# Mutational analysis of a nanobody against a CPCC family protein

The target was a CPCC family cysteine-rich protein from Bacillaceae.

Target sequence: MQRTQCPCCKCLTLEERGNDDICIVCDWEDDGQDDPYADKVYGGPNGEYSLSQARENFKAHGTMYNKLEYKPSAKEEEIKSLLINTYKKLDFDKYIKKEEAWKEILYYEEALRNERYSSDI

Starting nanobody, numbered sequentially along the chain: QLQLVESGGGLVQAGGSLRLSCTASGRAYYMGWFRQGPGKEREFVASIYWSDGSTYYADSVKGRFTISRDNAKNTLYLQMNSLKSEDTAVYYCAKINPFNMDVESYSVSDVSVWGKGTRVTVSS

Structure prediction before any mutation:
């Protein structure tokens, strides 16, 4: 599995940087923004959010959005928290086999997609 | 709003044990304990993830303290063994936001809800 870190949440959710992919964890659309220019608001797909604001929002709420715009179900937050914890265990080398970590990551990512789809019905 | 109520603090001699409890008024999927010693900043002690039971401990308490939970009662426990005078502190139950990818242990800035605290005094 070859992935790169999302510049907002640092989870390995992106296939490559700057390809307009949306991070499944924090919802940041990666238009190539990064340090040292994280404080600038560029507009575009991330609207009024700078990367710095998105990072602060993620640490506070689990998404790039402020709390008024983001209201996930309790189930969605639970799945996201499990996914983030699995990425963290991978980053801190808590797995005997990295393949098991990726199996869990892919499981929780699919669960998160399914929960979001069910909420839209 | 979620409310956290600690109990079980008291006076104990060095080498002794105490068990702290924290009852939550609702679901809290990532919780832990912090403490603040005299003249010190509040610091992380231990945390637990309710669904899979994953735990983290500050190095200063590892091997002596055990965090656990009873999900049916929404109750968090901290078993403190082999207590030392430096464990004297007010202990706080906390709901922790687990979103900071940069650290294994959390800081006060990661806490969304605090309990009122329970005092533990370890005498020599």
């Amino acid at each position: 599995m070859q992935r790169t870190q999302c510049p907002c949440c640092k989870c390995l959710t992106l296939e490559e940087r700057g390809n307009d992919d949306i991070c499944i964890v924090c919802d940041w659309e990666d238009d190539g923004q990064d340090d040292p220019y994280a404080d600038k608001v560029y507009g575009g797909p991330n609207g009024e959010y700078s990367l710095s604001q998105a990072r602060e929002n993620f640490k506070a709420h689990g998404t790039m959005y402020n709390k008024l715009e983001y209201k996930p179900s309790a189930k969605e937050e639970e799945i996201k928290s499990l996914l983030i914890n699995t990425y963290k265990k991978l980053d801190f080398d808590k797995y005997i086999k990295k393949e098991e970590a990726w199996k869990e990551i892919l499981y929780y990512e699919e669960a998160l997609r399914n929960e979001r789809y069910s909420s839209d019905i | 709003q979620l409310q956290l109520v600690e109990s079980g603090g008291g006076l104990v001699q060095a080498g002794g044990s105490l068990r702290l409890s924290c009852t939550a008024s609702g679901r809290a999927y990532y919780m832990g304990w912090f403490r603040q010693g005299p003249g010190k900043e509040r610091e992380f002690v231990a945390s637990i993830y309710w669904s899979d039971g994953s735990t983290y401990y500050a190095d200063s308490v590892k091997g002596r303290f055990t965090i656990s939970r009873d999900n049916a009662k929404n109750t968090l426990y901290l078993q403190m063994n082999s207590l030392k005078s430096e464990d004297t502190a007010v202990y706080y139950c906390a709901k922790i936001n687990p979103f900071n990818m940069d650290v294994e242990s959390y800081s006060v800035s990661d806490v969304s809800v605090w309990g009122k605290g329970t005092r533990v005094t370890v005498s020599s």

All structures were generated by a model, and the effects on binding were predicted from them rather than measured.

## 1. Asp102Asn and Tyr106Arg

Together, the binder mutations Asp102Asn and Tyr106Arg were predicted to diminish binding. Neither the starting nanobody nor this more positively charged mutant could be placed reliably on the target, so contacts offered no explanation. The starting sequence remained the working design.

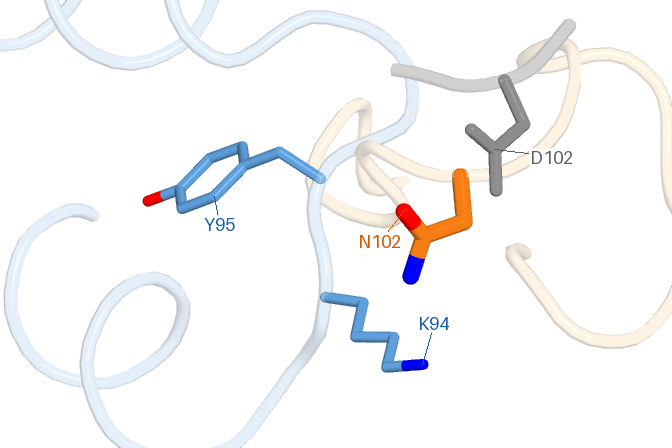
Asp102Asn near target Lys94 and Tyr95, with the old binder laid onto the new pose, the old side chain in gray, the new in orange and target residues in blue. Dashes in these pictures mark polar contacts in a single prediction; some don't hold up in repeat predictions, and the text doesn't count them.

## 2. Tyr49Phe and Asp102Phe

Combining Tyr49Phe with Asp102Phe was predicted to boost binding greatly. The binder now adopted a well-defined pose, with Phe49 against the target's helical residues Ser81, Leu82 and Asn85. Binder Phe102 lay against target Lys10 and Cys11, in a loop, and Asp91. Both mutations removed polar groups, which may have made these positions easier to bury, although their contributions were not separated. Both entered the working design.

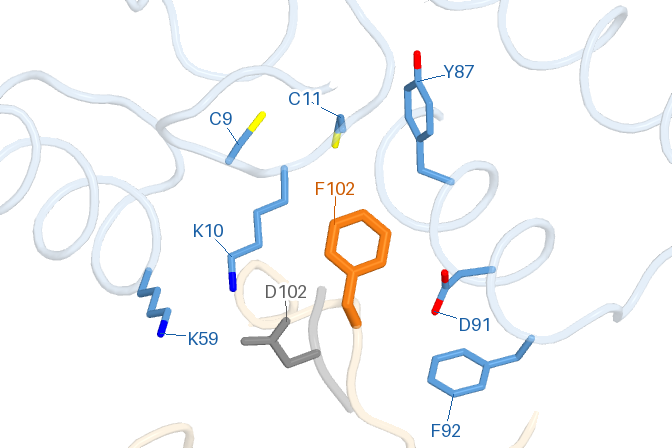
Asp102Phe with target Cys9, Lys10, Cys11, Lys59, Tyr87, Asp91 and Phe92.

## 3. Ser54Phe and Asn100Phe

The mutant carrying Ser54Phe and Asn100Phe showed sharply diminished predicted binding and was discarded. Binder Ser54 had hydrogen-bonded to target Asn85 and rested against Lys89, while binder Asn100 had grazed target Lys59. The mutant had no dependable pose, perhaps because one or both bulky rings fitted poorly into these polar surroundings.

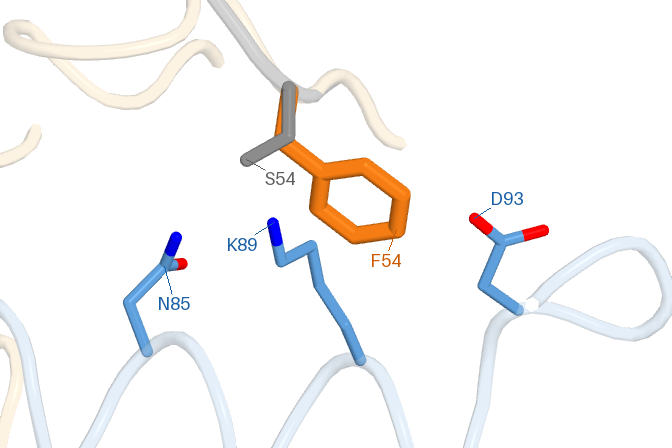
Ser54Phe with target Asn85, Lys89 and Asp93.

## 4. Tyr29Lys and Val103Lys

Tyr29Lys and Val103Lys left predicted binding essentially unchanged, although the pose differed. Binder Tyr29 had lain against target Glu78 and Ser81, whereas Lys29 met target Ile22 and hydrogen-bonded to Asn46 and the backbones of Asp27 and Pro45. Binder Val103 had made a backbone hydrogen bond to target Lys88, but Lys103 found no stable partner. The new contacts apparently only offset the losses, and neither mutation was kept.

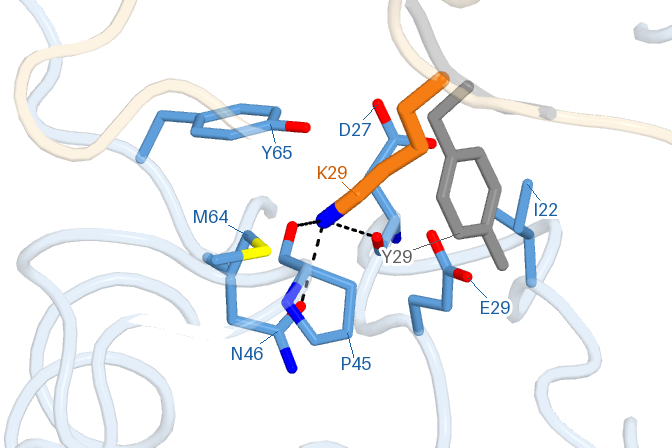
Tyr29Lys near target Ile22, Asp27, Pro45 and Asn46, with the old binder laid onto the new pose.

## 5. Ser51Asn and Thr55Ser

A boost in binding was predicted for Ser51Asn with Thr55Ser, and both joined the working design. Binder Ser51 had only brushed target Leu82, but the longer Asn51 settled against it. Binder residue 55 kept its backbone hydrogen bond to target Lys94.

Elsewhere, binder Tyr30 gained packing against target Ser81 and a hydrogen bond to its backbone. Hydrogen bonds from binder Ser54 to target Asn85, and from the backbone of binder Met101 to target Lys88, disappeared. A closer fit around target Ser81 and Leu82 plausibly outweighed these losses.

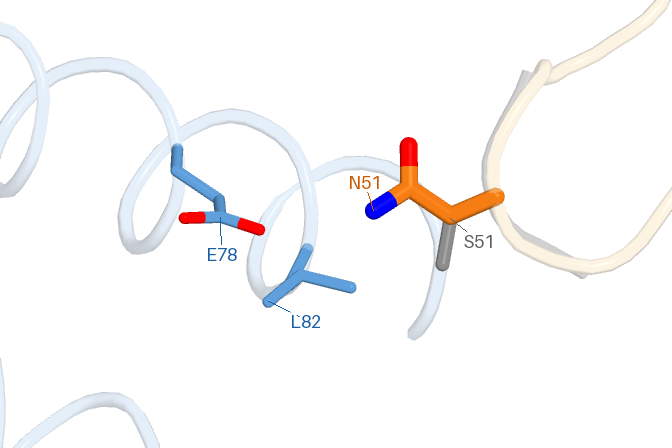
Ser51Asn with target Glu78 and Leu82.

## 6. Tyr29Arg and Tyr30Ala

Introducing Tyr29Arg and Tyr30Ala was predicted to diminish binding severely, so both tyrosines stayed. Binder Tyr29 had covered target Glu78 and Ser81, and binder Tyr30 had hydrogen-bonded to the target backbone at Ser81 and Asn85. No reliable pose emerged for the mutant, suggesting that at least one tyrosine helped seat the binder on this helical surface.

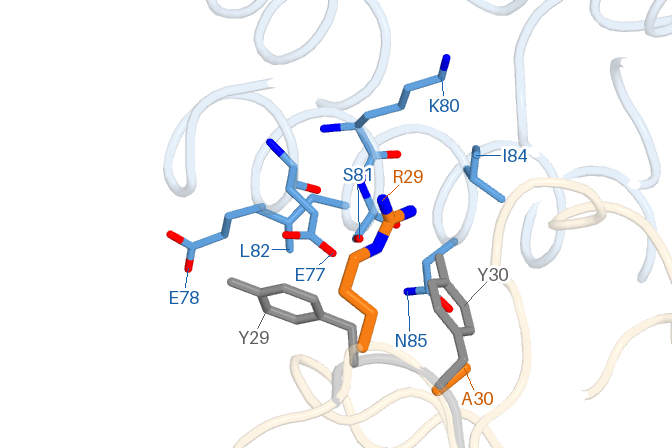
Tyr29Arg and Tyr30Ala near target Glu78, Ser81 and Asn85, with the mutant laid onto the earlier pose.

## 7. Phe49Thr

Phe49Thr alone was predicted to diminish binding greatly and was not adopted. Binder Phe49 had spanned target Ser81, Leu82 and Asn85, while Thr49 reached only Asn85. The short, polar side chain was probably unable to bridge neighboring helical turns as the ring had.

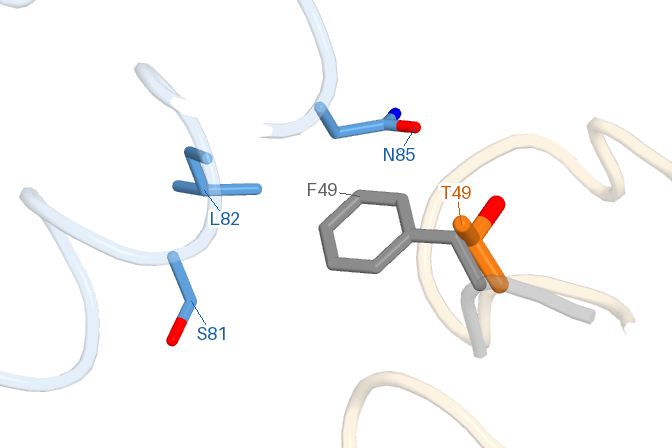
Phe49Thr with target Ser81, Leu82 and Asn85.

## 8. Tyr56Leu and Asn100Gln

With Tyr56Leu and Asn100Gln, predicted binding was strongly diminished, and the working design stood. Binder Tyr56 had rested against target Lys88, Phe92 and Lys94, but Leu56 made only a glancing contact with Phe92. Binder Gln100 stayed against target Lys59 and added a hydrogen bond to it.

Binder Tyr30 traded its contacts with target Ser81 for a new hydrogen bond to Asn85, and binder Pro98 traded packing on target Ile84 for a backbone hydrogen bond to Lys88. Losing a flat ring suited to aromatic and lysine neighbors was a plausible cause of the decline, but neither mutation was tested alone.

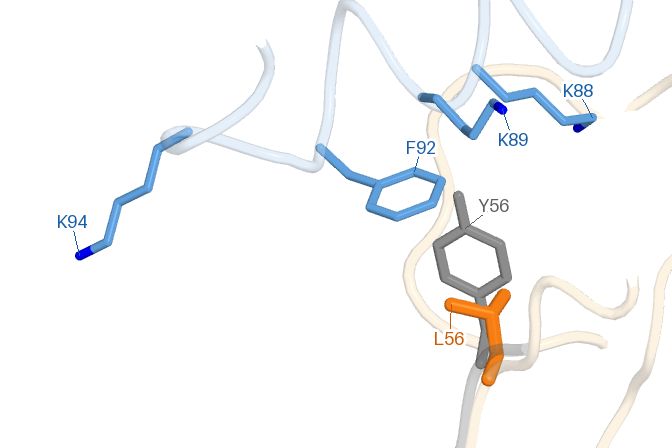
Tyr56Leu with target Lys88, Lys89, Phe92 and Lys94.

## 9. Met101Phe and Phe102Asp

Pairing Met101Phe with Phe102Asp was predicted to diminish binding sharply, and neither was retained. Binder Phe101 preserved the methionine's contacts with target Cys11, Phe58, Ile84 and Lys88 and added Tyr87. Binder Asp102, however, lost target Lys10, Cys11 and Asp91 and merely skimmed Phe92. Binder Tyr30 and Tyr56 also lost packing. A small carboxylate was probably a poor substitute for a ring beside the target's acidic Asp91, although the other mutation may have contributed.

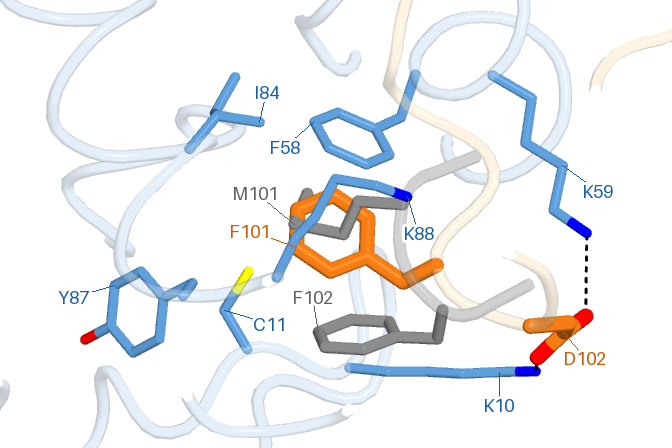
Met101Phe and Phe102Asp with target Lys10, Cys11, Phe58, Ile84, Tyr87 and Lys88.

## 10. Asn51Phe and Asp52Asn

Asn51Phe and Asp52Asn greatly diminished predicted binding and were set aside. Binder Asn51 had contacted target Leu82, while binder Asp52 had formed a hydrogen bond to target Asn85 and a salt bridge with Lys89. The mutant could not be positioned with confidence. Removal of the charge needed for that bridge, crowding by the new ring, or both could have been responsible.

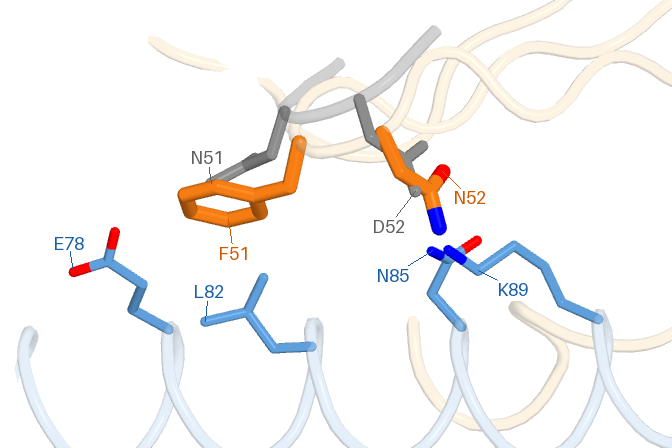
Asn51Phe and Asp52Asn near target Glu78, Leu82, Asn85 and Lys89, with the mutant laid onto the earlier pose.

## 11. Ser55Asp and Tyr106His

The combination of Ser55Asp and Tyr106His was predicted to diminish binding and was dropped. Binder His106 hydrogen-bonded to target Lys88 as the tyrosine had, but binder Asp55 lost the backbone hydrogen bond to target Lys94 and made no lasting contact. Binder Tyr30 exchanged its contacts with target Ser81 and Asn85 for a hydrogen bond to Lys88. These losses may explain the decline, and placing an acid near a target lysine yielded no compensating salt bridge.

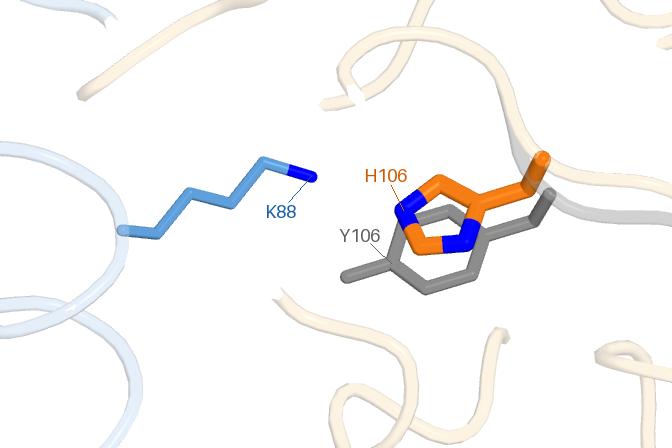
Tyr106His with target Lys88.

## 12. Phe49Tyr and Phe102Asp

Restoring two starting residues through Phe49Tyr and Phe102Asp was predicted to diminish binding severely, so both phenylalanines remained. Binder Tyr49 held target Leu82 and Asn85 but lost Ser81, and binder Asp102 had no consistent partner. Binder Tyr30 also lost its contacts with target Ser81 and Asn85. New contacts from binder Pro98, Met101 and Val103 around target Tyr87 and Lys88 evidently did not make up the difference.

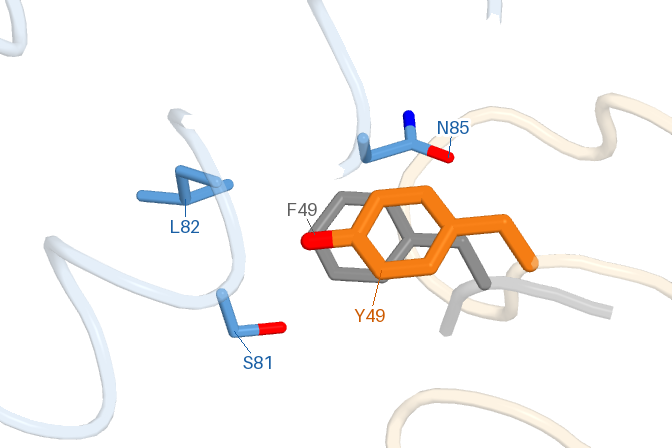
Phe49Tyr with target Ser81, Leu82 and Asn85.

## 13. Tyr56Lys and Phe102Tyr

For Tyr56Lys with Phe102Tyr, the prediction was greatly diminished binding, and the mutant was rejected. The original binder rings had engaged the target around Phe92 and Cys11, respectively, but the mutant lacked a trustworthy pose. Binder Lys56 may have been repelled by target Lys88 and Lys94, and the hydroxyl of binder Tyr102 may have been hard to accommodate.

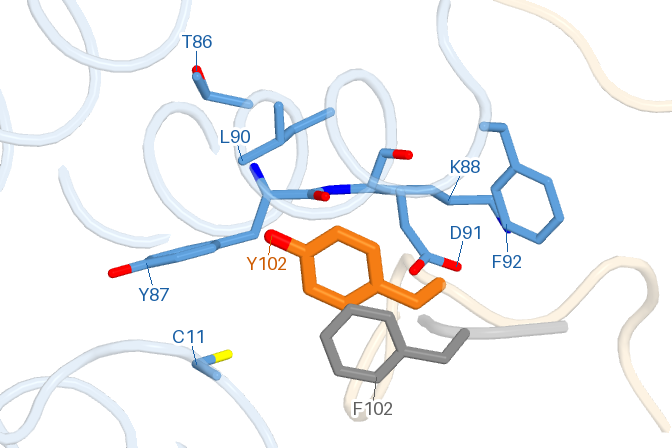
Phe102Tyr near target Cys11, Tyr87, Asp91 and Phe92, with the mutant laid onto the earlier pose.

## 14. Tyr29Ile and Phe49Trp

Tyr29Ile together with Phe49Trp was predicted to diminish binding, and neither was carried forward. Binder Ile29 kept target Ser81 but lost Glu78. Binder Trp49 gave up target Leu82, extended to Ile84 and Lys88, and hydrogen-bonded to Asn85. Binder Asn51 and Met101 also gained hydrogen bonds, but binder Tyr30 lost its hold on target Ser81 and Asn85. The added contacts appeared to be worth less than the fit they displaced.

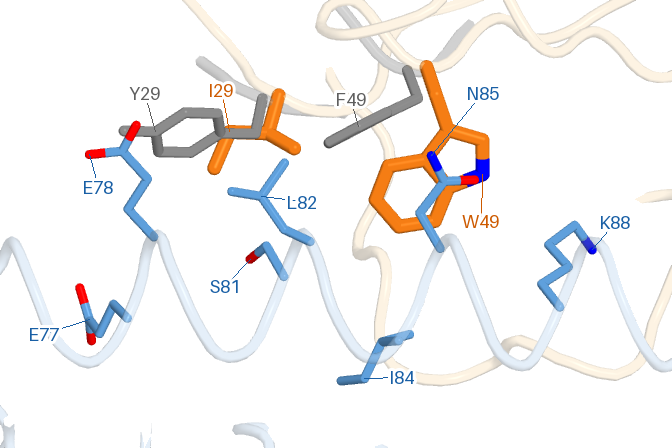
Phe49Trp and Tyr29Ile with target Glu78, Ser81, Leu82, Ile84, Asn85 and Lys88.

## 15. Met101Ile

The single mutation Met101Ile was predicted to boost binding and entered the working design. Binder Ile101 lost target Cys11 but stayed against Phe58, Ile84 and Lys88, and its backbone hydrogen-bonded to that lysine. Binder Phe102 gained packing against target Tyr87, while binder Pro98 lost packing on target Ile84 and binder Tyr106 lost its hydrogen bond to target Lys88. The branched, less flexible isoleucine may have seated the binder loop better on this largely nonpolar patch.

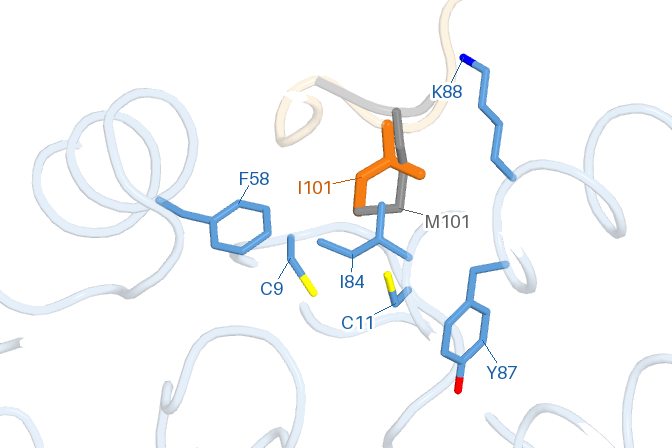
Met101Ile with target Cys9, Cys11, Phe58, Ile84, Tyr87 and Lys88.

## The resulting design and the target's preferences

The best design carried Tyr49Phe, Ser51Asn, Thr55Ser, Met101Ile and Asp102Phe. Its interface was modelled with confidence, and its predicted binding far exceeded that of the starting nanobody.

Final sequence: QLQLVESGGGLVQAGGSLRLSCTASGRAYYMGWFRQGPGKEREFVASIFWNDGSSYYADSVKGRFTISRDNAKNTLYLQMNSLKSEDTAVYYCAKINPFNIFVESYSVSDVSVWGKGTRVTVSS

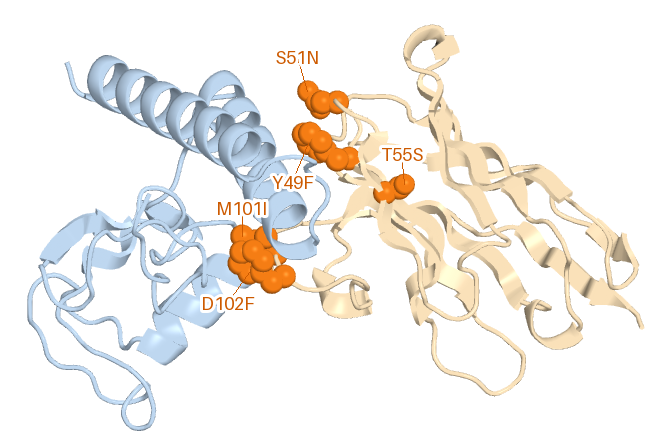
The final complex, with the target in pale blue, the binder in pale orange and side chains that differ from the start as orange spheres.

The predictions favored aromatic side chains along the target's helical surface from Glu78 to Phe92, supplied by binder Tyr29, Tyr30, Phe49 and Tyr56. Of these, only Phe49 was tested alone. Beside them, binder Asn51 contacted target Leu82, and the acidic binder Asp52 paired with target Lys89.

In the binder's long loop, the predictions favored hydrophobic residues, with a branched Ile101 against target Phe58, Ile84 and Lys88, and Phe102 against target Lys10, Cys11, Tyr87 and Asp91. The backbones of binder Ile101 and Val103 hydrogen-bonded to target Lys88. Binder Phe99, which was never varied, covered target Phe58, Lys59, His61, Gly62 and Ile84.

The predictions disfavored shrinking binder Phe49 to threonine. On the less direct evidence of paired mutations, they also argued against removing the binder tyrosines at 30 and 56, placing aspartate at 55 or 102, neutralizing Asp52, and adding bulky rings at 51, 54 or 100. New hydrogen bonds did not improve predicted binding in any mutant that pulled binder Tyr30 away from target Ser81.